Side-chain changes in a minibinder against a UspA domain-containing protein

A phenylalanine on a loop of the target, a UspA domain-containing protein from unclassified Nitrospirota, marks one side of a largely hydrophobic site. Beside it runs a strand whose backbone is open to pairing, and beyond that lie a helix and the amino terminus. All structures and outcomes described here are computed predictions, untested by experiment.

The target sequence is: MFRTILVPTDFSSCSRKAYDKAAELAVRFDGKIILMTVVDQRILDSAGRLGLGTKRTVEAAALKETKRLFTRFVKALRDRGRIREEAIVFGAPDAEIAKKAREIRADLIVMGSHGKTGPIDYVLFGSTAEKIVRMTPCPVLTVPL

The starting binder, 63 residues long, is: MSKIKEFKTLDELLEHAGKVLAFTKTKSGNILALVVDEEDEEKYSSKSIFTKEQLKELYKVLN

In silico complex, binder last:
């Protein structure tokens, strides 16, 4: 139970709480964590259209900044020895998360709420969560702020 | 056809075991779950659905 846990992160406090719960599970069930972030390709495409650089230079800058943020995020995490992989991928978040879950044969996806504070009632089960669940070979736990 | 449902207790959630694709616990203590409708059951792998045992363990961790 819970031997391979995928934890997507956008480096927010909500995703940090999701990681903390995944770490509790990984310790209890002797599991491993794959930590990933998705650089949204639509944002990079928009930056190119606005003349902020070539596709290559915008992607390189995004990768560099994402690596910096990822390193800082991981440095503060508990139970880092449970992290088997730290992955940065480019694409659509829902598609890339589902693809990664299939590739690693994840037992569980643990992700944070990206909704507003207070009742996060329907943001967690909006288009992103439902799309991921339809596309993945494993169930999804969402963790509120 | 999958629906978001709200439950007040773990026992209510467990009555839907075998149909739960995703869930969370709200700050009020209620449970929000994405539950598969009977019409949509064939669209989802059994691996995408929480077992009863998984729901029990995850509910503990969310507290």
């Amino acid at each position: 139970m819970f031997r391979t846990i995928l934890v997507p992160t956008d480096f927010s406090s909500c995703s940090r709480k999701a990681y903390d719960k995944a770490a509790e599970l990984a310790v209890r069930f002797d599991g491993k964590i794959i930590l990933m972030t998705v650089v949204d390709q639509r944002i990079l495409d928009s930056a190119g259209r606005l003349g902020l650089g070539t596709k290559r230079t915008v992607e390189a800058a995004a990768l560099k900044e994402t690596k910096r943020l990822f390193t800082r995020f991981v440095k503060a995490l508990r139970d880092r020895g449970r992290i088997r992989e730290e992955a940065i991928v480019f694409g659509a978040p829902d598609a890339e998360i589902a693809k990664k879950a299939r590739e690693i044969r994840a037992d569980l996806i643990v992700m944070g709420s990206h909704g507003k504070t207070g009742p996060i009632d329907y943001v967690l089960f909006g288009s992103t969560a439902e799309k991921i669940v339809r596309m993945t070979p494993c169930p999804v736990l969402t963790v509120p702020l | 056809m999958s629906k978001i449902k709200e439950f007040k207790t773990l026992d209510e959630l467990l009555e839907h075991a075998g149909k739960v694709l995703a869930f969370t616990k709200t700050k009020s203590g209620n449970i929000l779950a994405l539950v598969v409708d009977e019409e949509d059951e064939e669209k989802y792998s059994s691996k995408s659905i929480f077992t009863k045992e998984q729901l029990k363990e995850l509910y503990k961790v969310l507290n």

In the starting model, the binder's second strand pairs with the target strand through backbone hydrogen bonds from Leu21 and Phe23 to target Val140 and Thr142. Binder Ile4, Ala22, Thr24, Leu32 and Leu34 gather around the loop phenylalanine, target Phe125. A binder loop carrying Tyr44, Ser48 and Phe50 follows the target from Val133 to Val140, and the binder's third helix covers target Met1, Phe2, Leu25 and Leu141. Every mutation is in the binder, and each mutant is built from and compared with the best design so far.

Mutating Phe23 to Ile brings a predicted gain in complex formation. Both residues pair with the target strand and rest against target Leu141, so the contacts do not explain the gain, although the preference of β-branched residues for strands may contribute. Ile23 is carried forward.

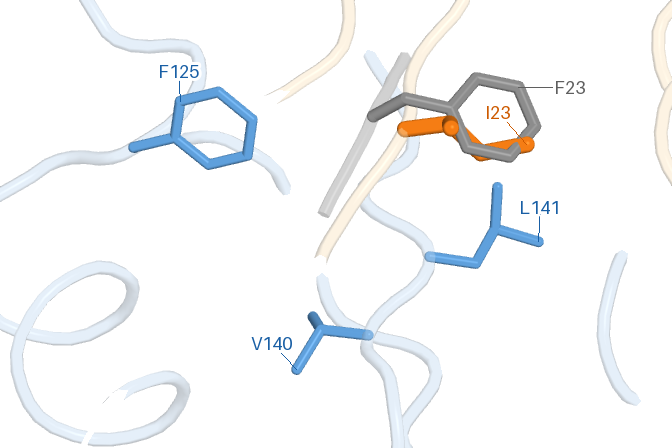
Phe23 to Ile beside target Phe125, Val140 and Leu141, with the old side chain gray, the new one orange and target residues blue. Here and below, any dashes link polar atoms that lie close in one sampled model; a bond that most other predictions lack is treated as absent in the text.

With Leu21 to Ile, Ile23 to Trp and Phe50 to Tyr, predicted binding worsens greatly. Ile21 keeps the leucine's contacts, and Tyr50 adds hydrogen bonds to the target backbone, but Trp23 loses the packing against target Leu141. An indole may be too large there, though its effect is not isolated. The mutant is dropped.

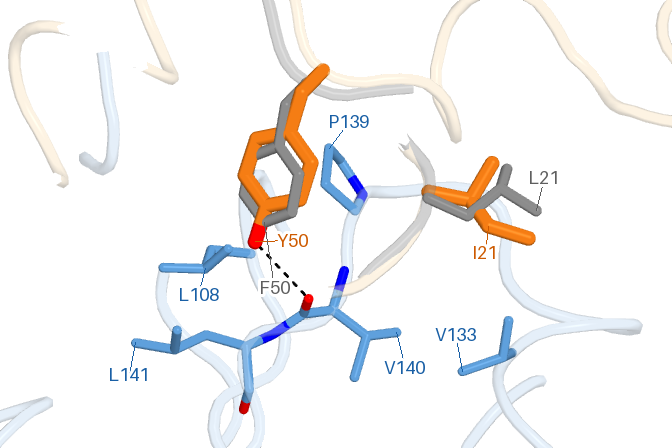
Phe50 to Tyr and Leu21 to Ile, with target Leu108, Val133, Pro139, Val140 and Leu141.

Under Ile4 to Ala, Lys27 to Phe and Ala33 to Leu, the interface is expected to become much weaker. Phe27 reaches from a loop to target Asp121, Pro144 and Leu145, while position 33 remains peripheral. In the first strand, Ala4 only grazes target Phe125, and uncovering that ring may outweigh the new contacts. None is kept.

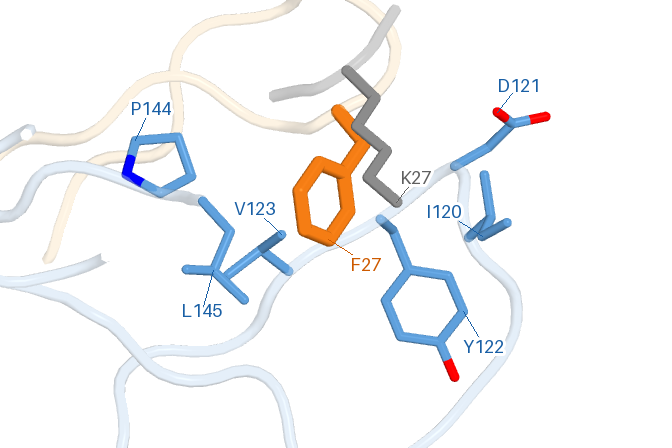
Lys27 to Phe, with target residues including Asp121, Pro144 and Leu145.

According to the prediction, the Val61 to Tyr mutant binds worse than the best design so far. From the third helix, tyrosine gains packing and a hydrogen bond with target Arg28 but stops packing against target Lys21. A compact aliphatic group probably fits this helical surface better, and valine stays.

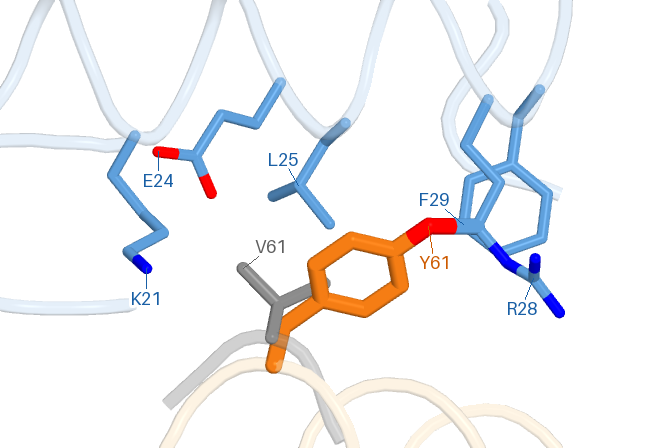
Val61 to Tyr, with target Lys21, Glu24, Leu25, Arg28 and Phe29.

As a result of Thr26 to Ile, Tyr44 to Thr and Leu58 to Gln, computed affinity falls sharply, and the mutant is discarded. The binder cannot be placed reliably, so its new contacts are unknown. Beforehand, Thr26 has no stable partner, Tyr44 covers target Val133 and Arg134, and Leu58 covers target Phe2 and Leu25. Shrinking Tyr44 or making Leu58 polar could plausibly undermine that packing.

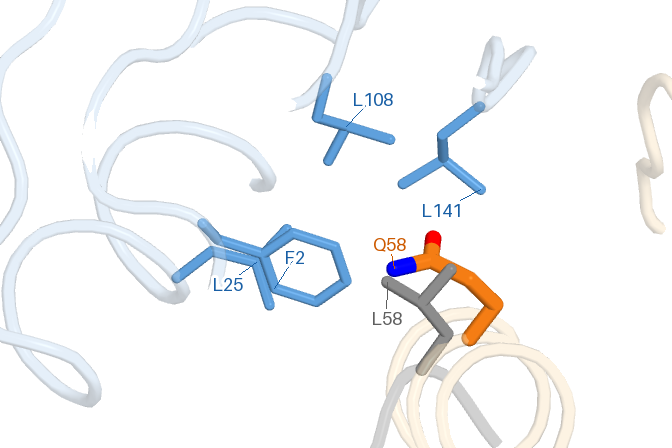
Leu58 to Gln, with target Phe2, Leu25, Leu108 and Leu141.

For the mutant combining Leu21 to Trp, Leu32 to Trp and Phe50 to Trp, the modelled interface binds far worse. Trp32 and Trp50 reach additional target residues, but Trp21 loses both its packing against target Val133 and its backbone bond to target Val140. The added bulk may pry the paired strands apart. All three are set aside.

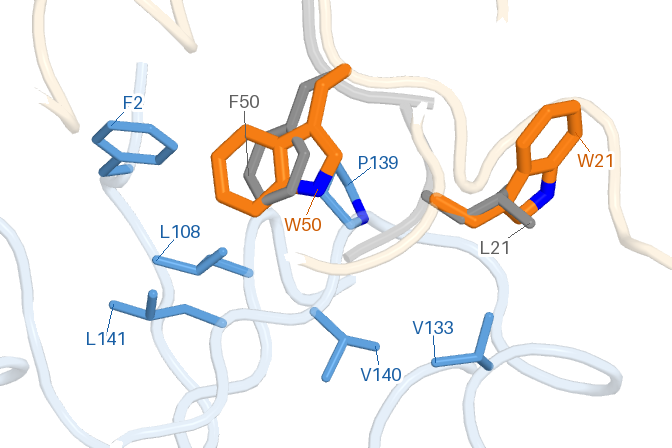
Phe50 to Trp and Leu21 to Trp, with target Phe2, Leu108, Val133 and Pro139 through Leu141.

The consequence of Ile49 to Phe is a predicted gain in binding. Either side chain merely brushes target Pro139, but nearby binder Ser45 now hydrogen-bonds to the backbone of target Arg134 and lies against target Met135. The benefit therefore seems indirect, arising from how the binder loop settles, even though Ser48 loses its bond to target Thr136. Phe49 is retained.

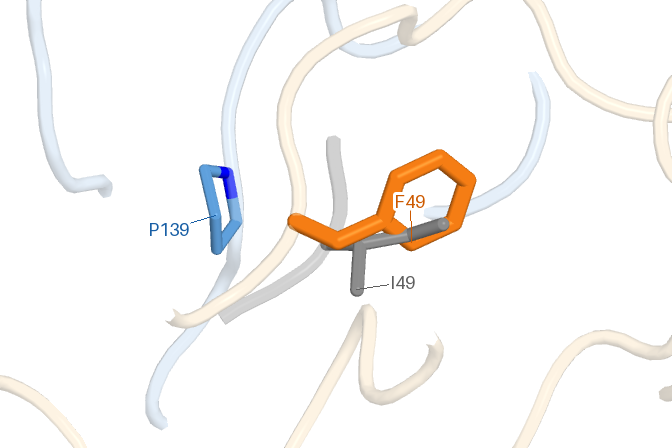
Ile49 to Phe, with target Pro139.

With Ile4 to Tyr, Leu34 to Tyr and Val61 to Ile, predicted binding stays about level. Tyr4 still covers target Phe125, Tyr34 shifts from that ring to target Val133, and Ile61 reproduces the valine's contacts. Each position keeps a hydrophobic partner, which may explain the tolerance. The best design so far is unchanged.

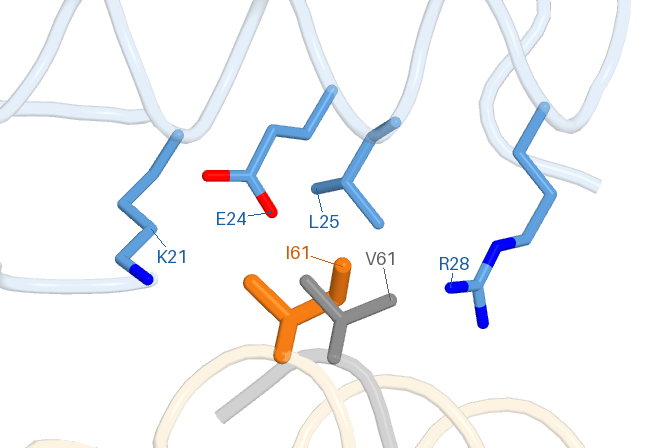
Val61 to Ile, with target Lys21, Glu24, Leu25 and Arg28.

Under Ser48 to Gln, Phe50 to Leu and Val61 to Ile, the interface is predicted to become stronger. Where serine scarcely reaches the target, the longer Gln48 bonds to the backbone of target Pro137 and meets target Cys138, whose backbone also gains a bond from binder Ser46. Leu50 keeps only target Pro139 as a partner, and Ile61 again behaves like valine. Better loop anchoring is a plausible cause, but no mutation is isolated, and all three go forward.

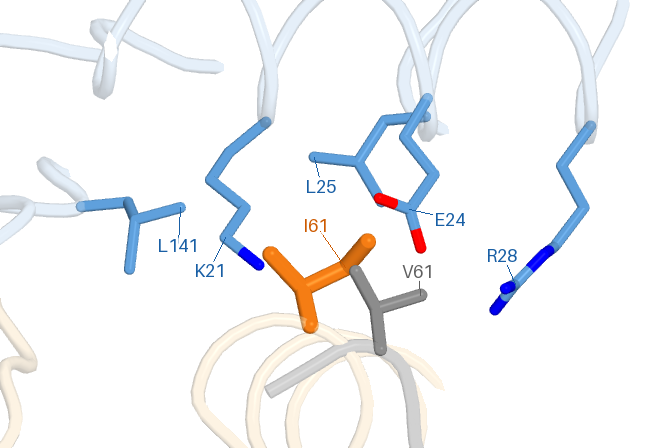
Val61 to Ile, with target Lys21, Glu24, Leu25, Arg28 and Leu141.

The mutant carrying Met1 to Gln, Ser45 to Asp and Leu58 to Met is predicted to bind far worse than the best design so far. Position 1 remains off the interface, and Met58 adds target Leu141 to the leucine's partners. Asp45, however, lets go of target Arg134 and Met135, perhaps because a carboxylate cannot donate a hydrogen bond to a backbone carbonyl as a hydroxyl can. The mutant is dropped.

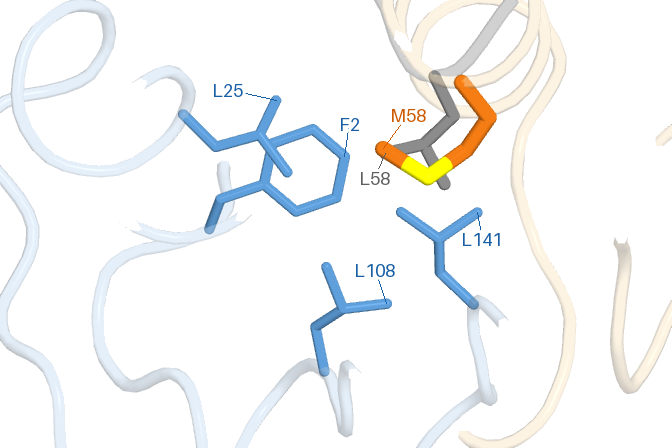
Leu58 to Met, with target Phe2, Leu25, Leu108 and Leu141.

Following Gln48 to Phe, Gln54 to Met and Leu62 to Trp, expected affinity decreases steeply. Met54 and Trp62 keep their predecessors' partners. Phe48 lies against target Thr136 and Pro137 but cannot replace the glutamine's hydrogen bond, and binder Ser45 loses its bonds to target Arg134. A loosened loop may be responsible, and none is adopted.

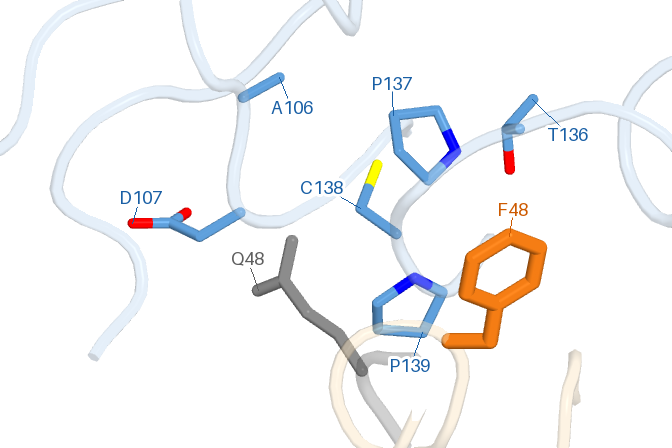
Gln48 to Phe, with target Ala106, Asp107 and Thr136 through Pro139.

For the Leu50 to Ile mutant, the modelled interface binds worse. Both isomers touch target Pro139, yet binder Tyr44 leaves target Val133 and Arg134, and binder Ser45 loses its backbone pairing with the latter. Branching closer to the main chain may reshape the loop, so leucine stays.

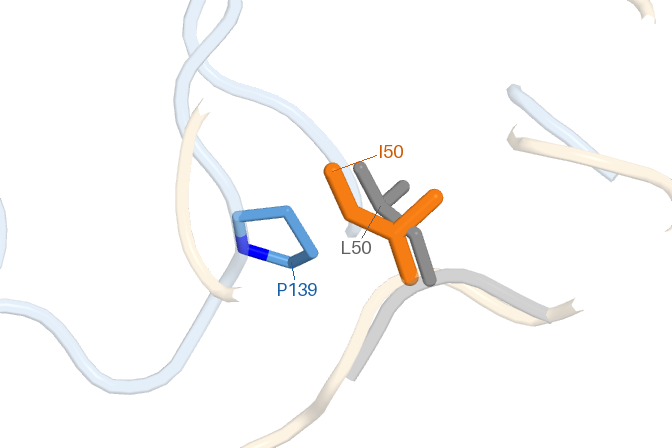
Leu50 to Ile, with target Pro139.

Changing Glu53 to Asp makes essentially no difference to predicted complex formation. This helix position only skims target Met1 with either residue, and the charge is conserved, so presumably little is at stake. Glutamate remains.

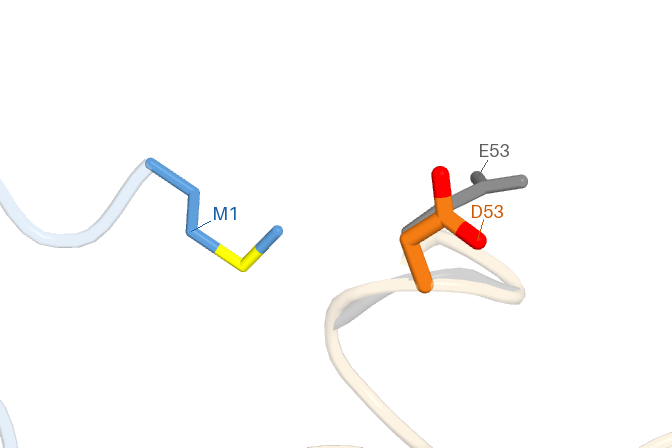
Glu53 to Asp, with target Met1.

With Lys60 to Gln, computed binding holds roughly steady. The mutation removes a positive charge on the third helix close to target Arg28, and the lack of benefit suggests that this repulsion costs little. It is not carried forward.

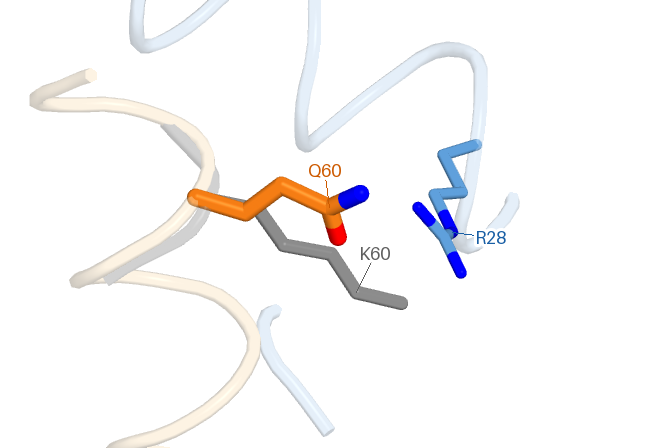
Lys60 to Gln, with target Arg28.

Under Ile23 to Gln, the interface is expected to weaken. The strand's backbone bonds survive, but the polar side chain no longer rests on target Leu141, and binder Ser45 loses its bonds to target Arg134. As with tryptophan here, strand pairing apparently cannot make up for lost hydrophobic contact. Isoleucine is kept.

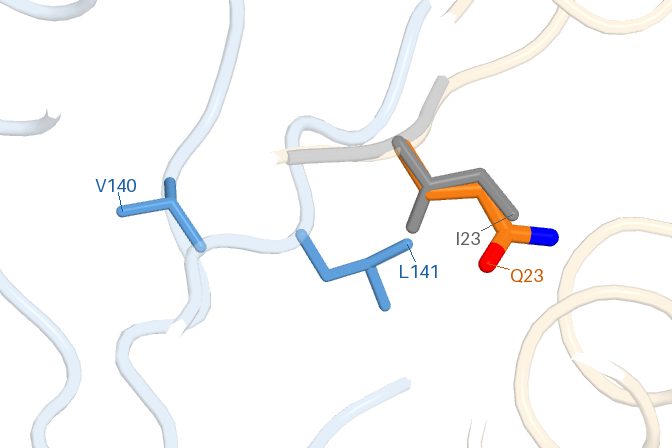
Ile23 to Gln, with target Val140 and Leu141.

According to the prediction, combining Leu21 to Tyr, Gln54 to His and Leu58 to Ile gives worse binding than the best design so far. His54 keeps the glutamine's partners, while Ile58 trades target Leu25 and Leu108 for Leu141. Tyr21 hydrogen-bonds to target Thr136 and Cys138, but binder Ser45 comes away from the target. Either exchange could be costly, and the mutant is set aside.

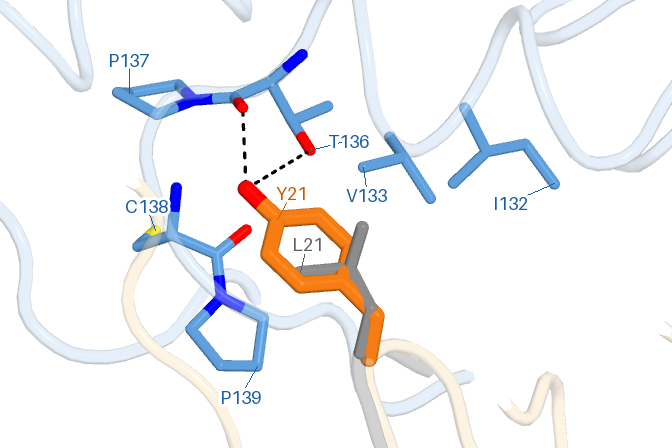
Leu21 to Tyr, with target Ile132, Val133 and Thr136 through Pro139.

As a result of Leu32 to Met, Lys60 to Glu and Leu62 to Ala, predicted affinity drops greatly. Glu60 forms a salt bridge with target Arg28, but Met32 gives up target Leu124 and Ala62 no longer reaches target Leu141. The ion pair seems unable to repay the lost hydrophobic packing. None is retained.

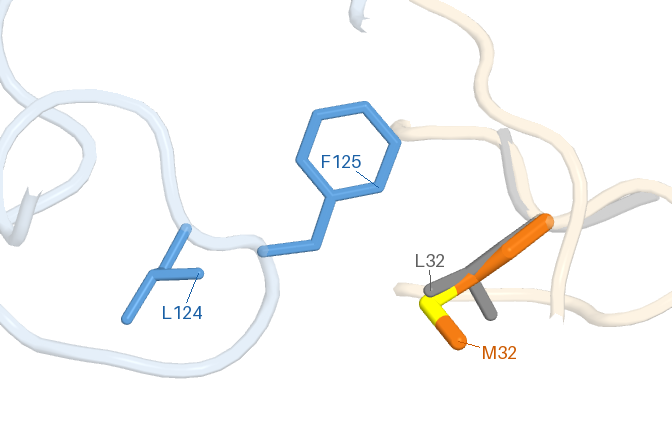
Leu32 to Met, with target Leu124 and Phe125.

For Leu21 to Tyr alone, the modelled interface binds worse. Tyrosine keeps the leucine's contacts and again bonds to target Thr136 and Cys138, while binder Tyr44 and Ser45 lose their hold on target Arg134. This mutation suffices for a loss, probably because the ring competes with the binder's own loop for the same stretch of target. Leucine stays.

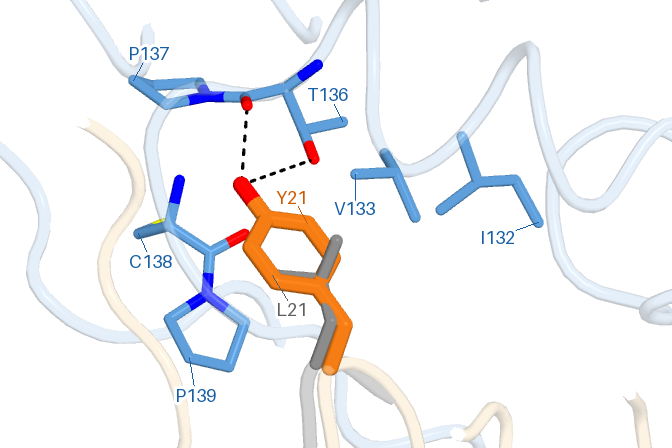
Leu21 to Tyr, with target Ile132, Val133, Thr136, Pro137, Cys138 and Pro139.

The best design overall carries Phe23 to Ile, Ser48 to Gln, Ile49 to Phe, Phe50 to Leu and Val61 to Ile. It is predicted to bind far better than the starting design, and its interface is modelled with confidence.

Its sequence is: MSKIKEFKTLDELLEHAGKVLAITKTKSGNILALVVDEEDEEKYSSKQFLTKEQLKELYKILN

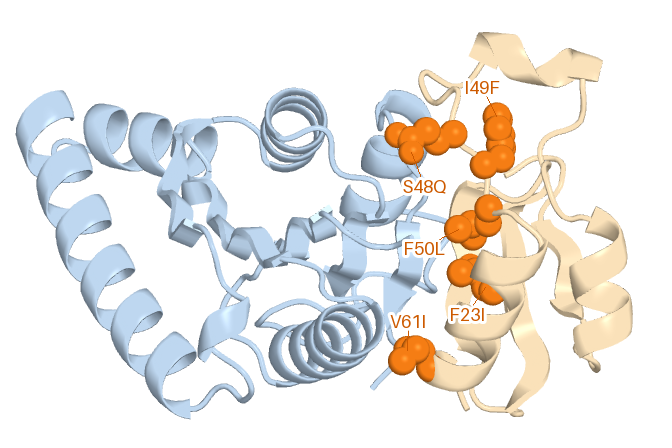
The whole final complex, with the target pale blue, the binder pale orange and side chains that differ from the start as orange spheres.

Against this target, the predictions favor a binder strand that pairs with target Val140 and Thr142 and carries medium-sized aliphatic side chains, leucine at position 21 and isoleucine at 23. On one flank, they favor substantial hydrophobic residues at binder positions 4 and 32 over target Leu124 and Phe125. On the other, they favor a helix that places Leu58 against target Phe2 and Leu25, valine or isoleucine at 61 against the target helix, and Leu62 against target Leu141.

They also favor a binder loop that follows the target backbone from Arg134 to Cys138, with Ser45, Ser46 and Gln48 supplying hydrogen bonds, Tyr44 and Leu50 packing at either end, and Phe49 apparently helping indirectly. Trimming the side chain at binder position 53 or neutralizing the charge at 60 offers little. The changes to avoid, on these predictions, are large aromatics at 21, 23 or 61, a polar residue at 23, and any new contact that comes at the cost of the loop's hydrogen bonds or the established hydrophobic packing.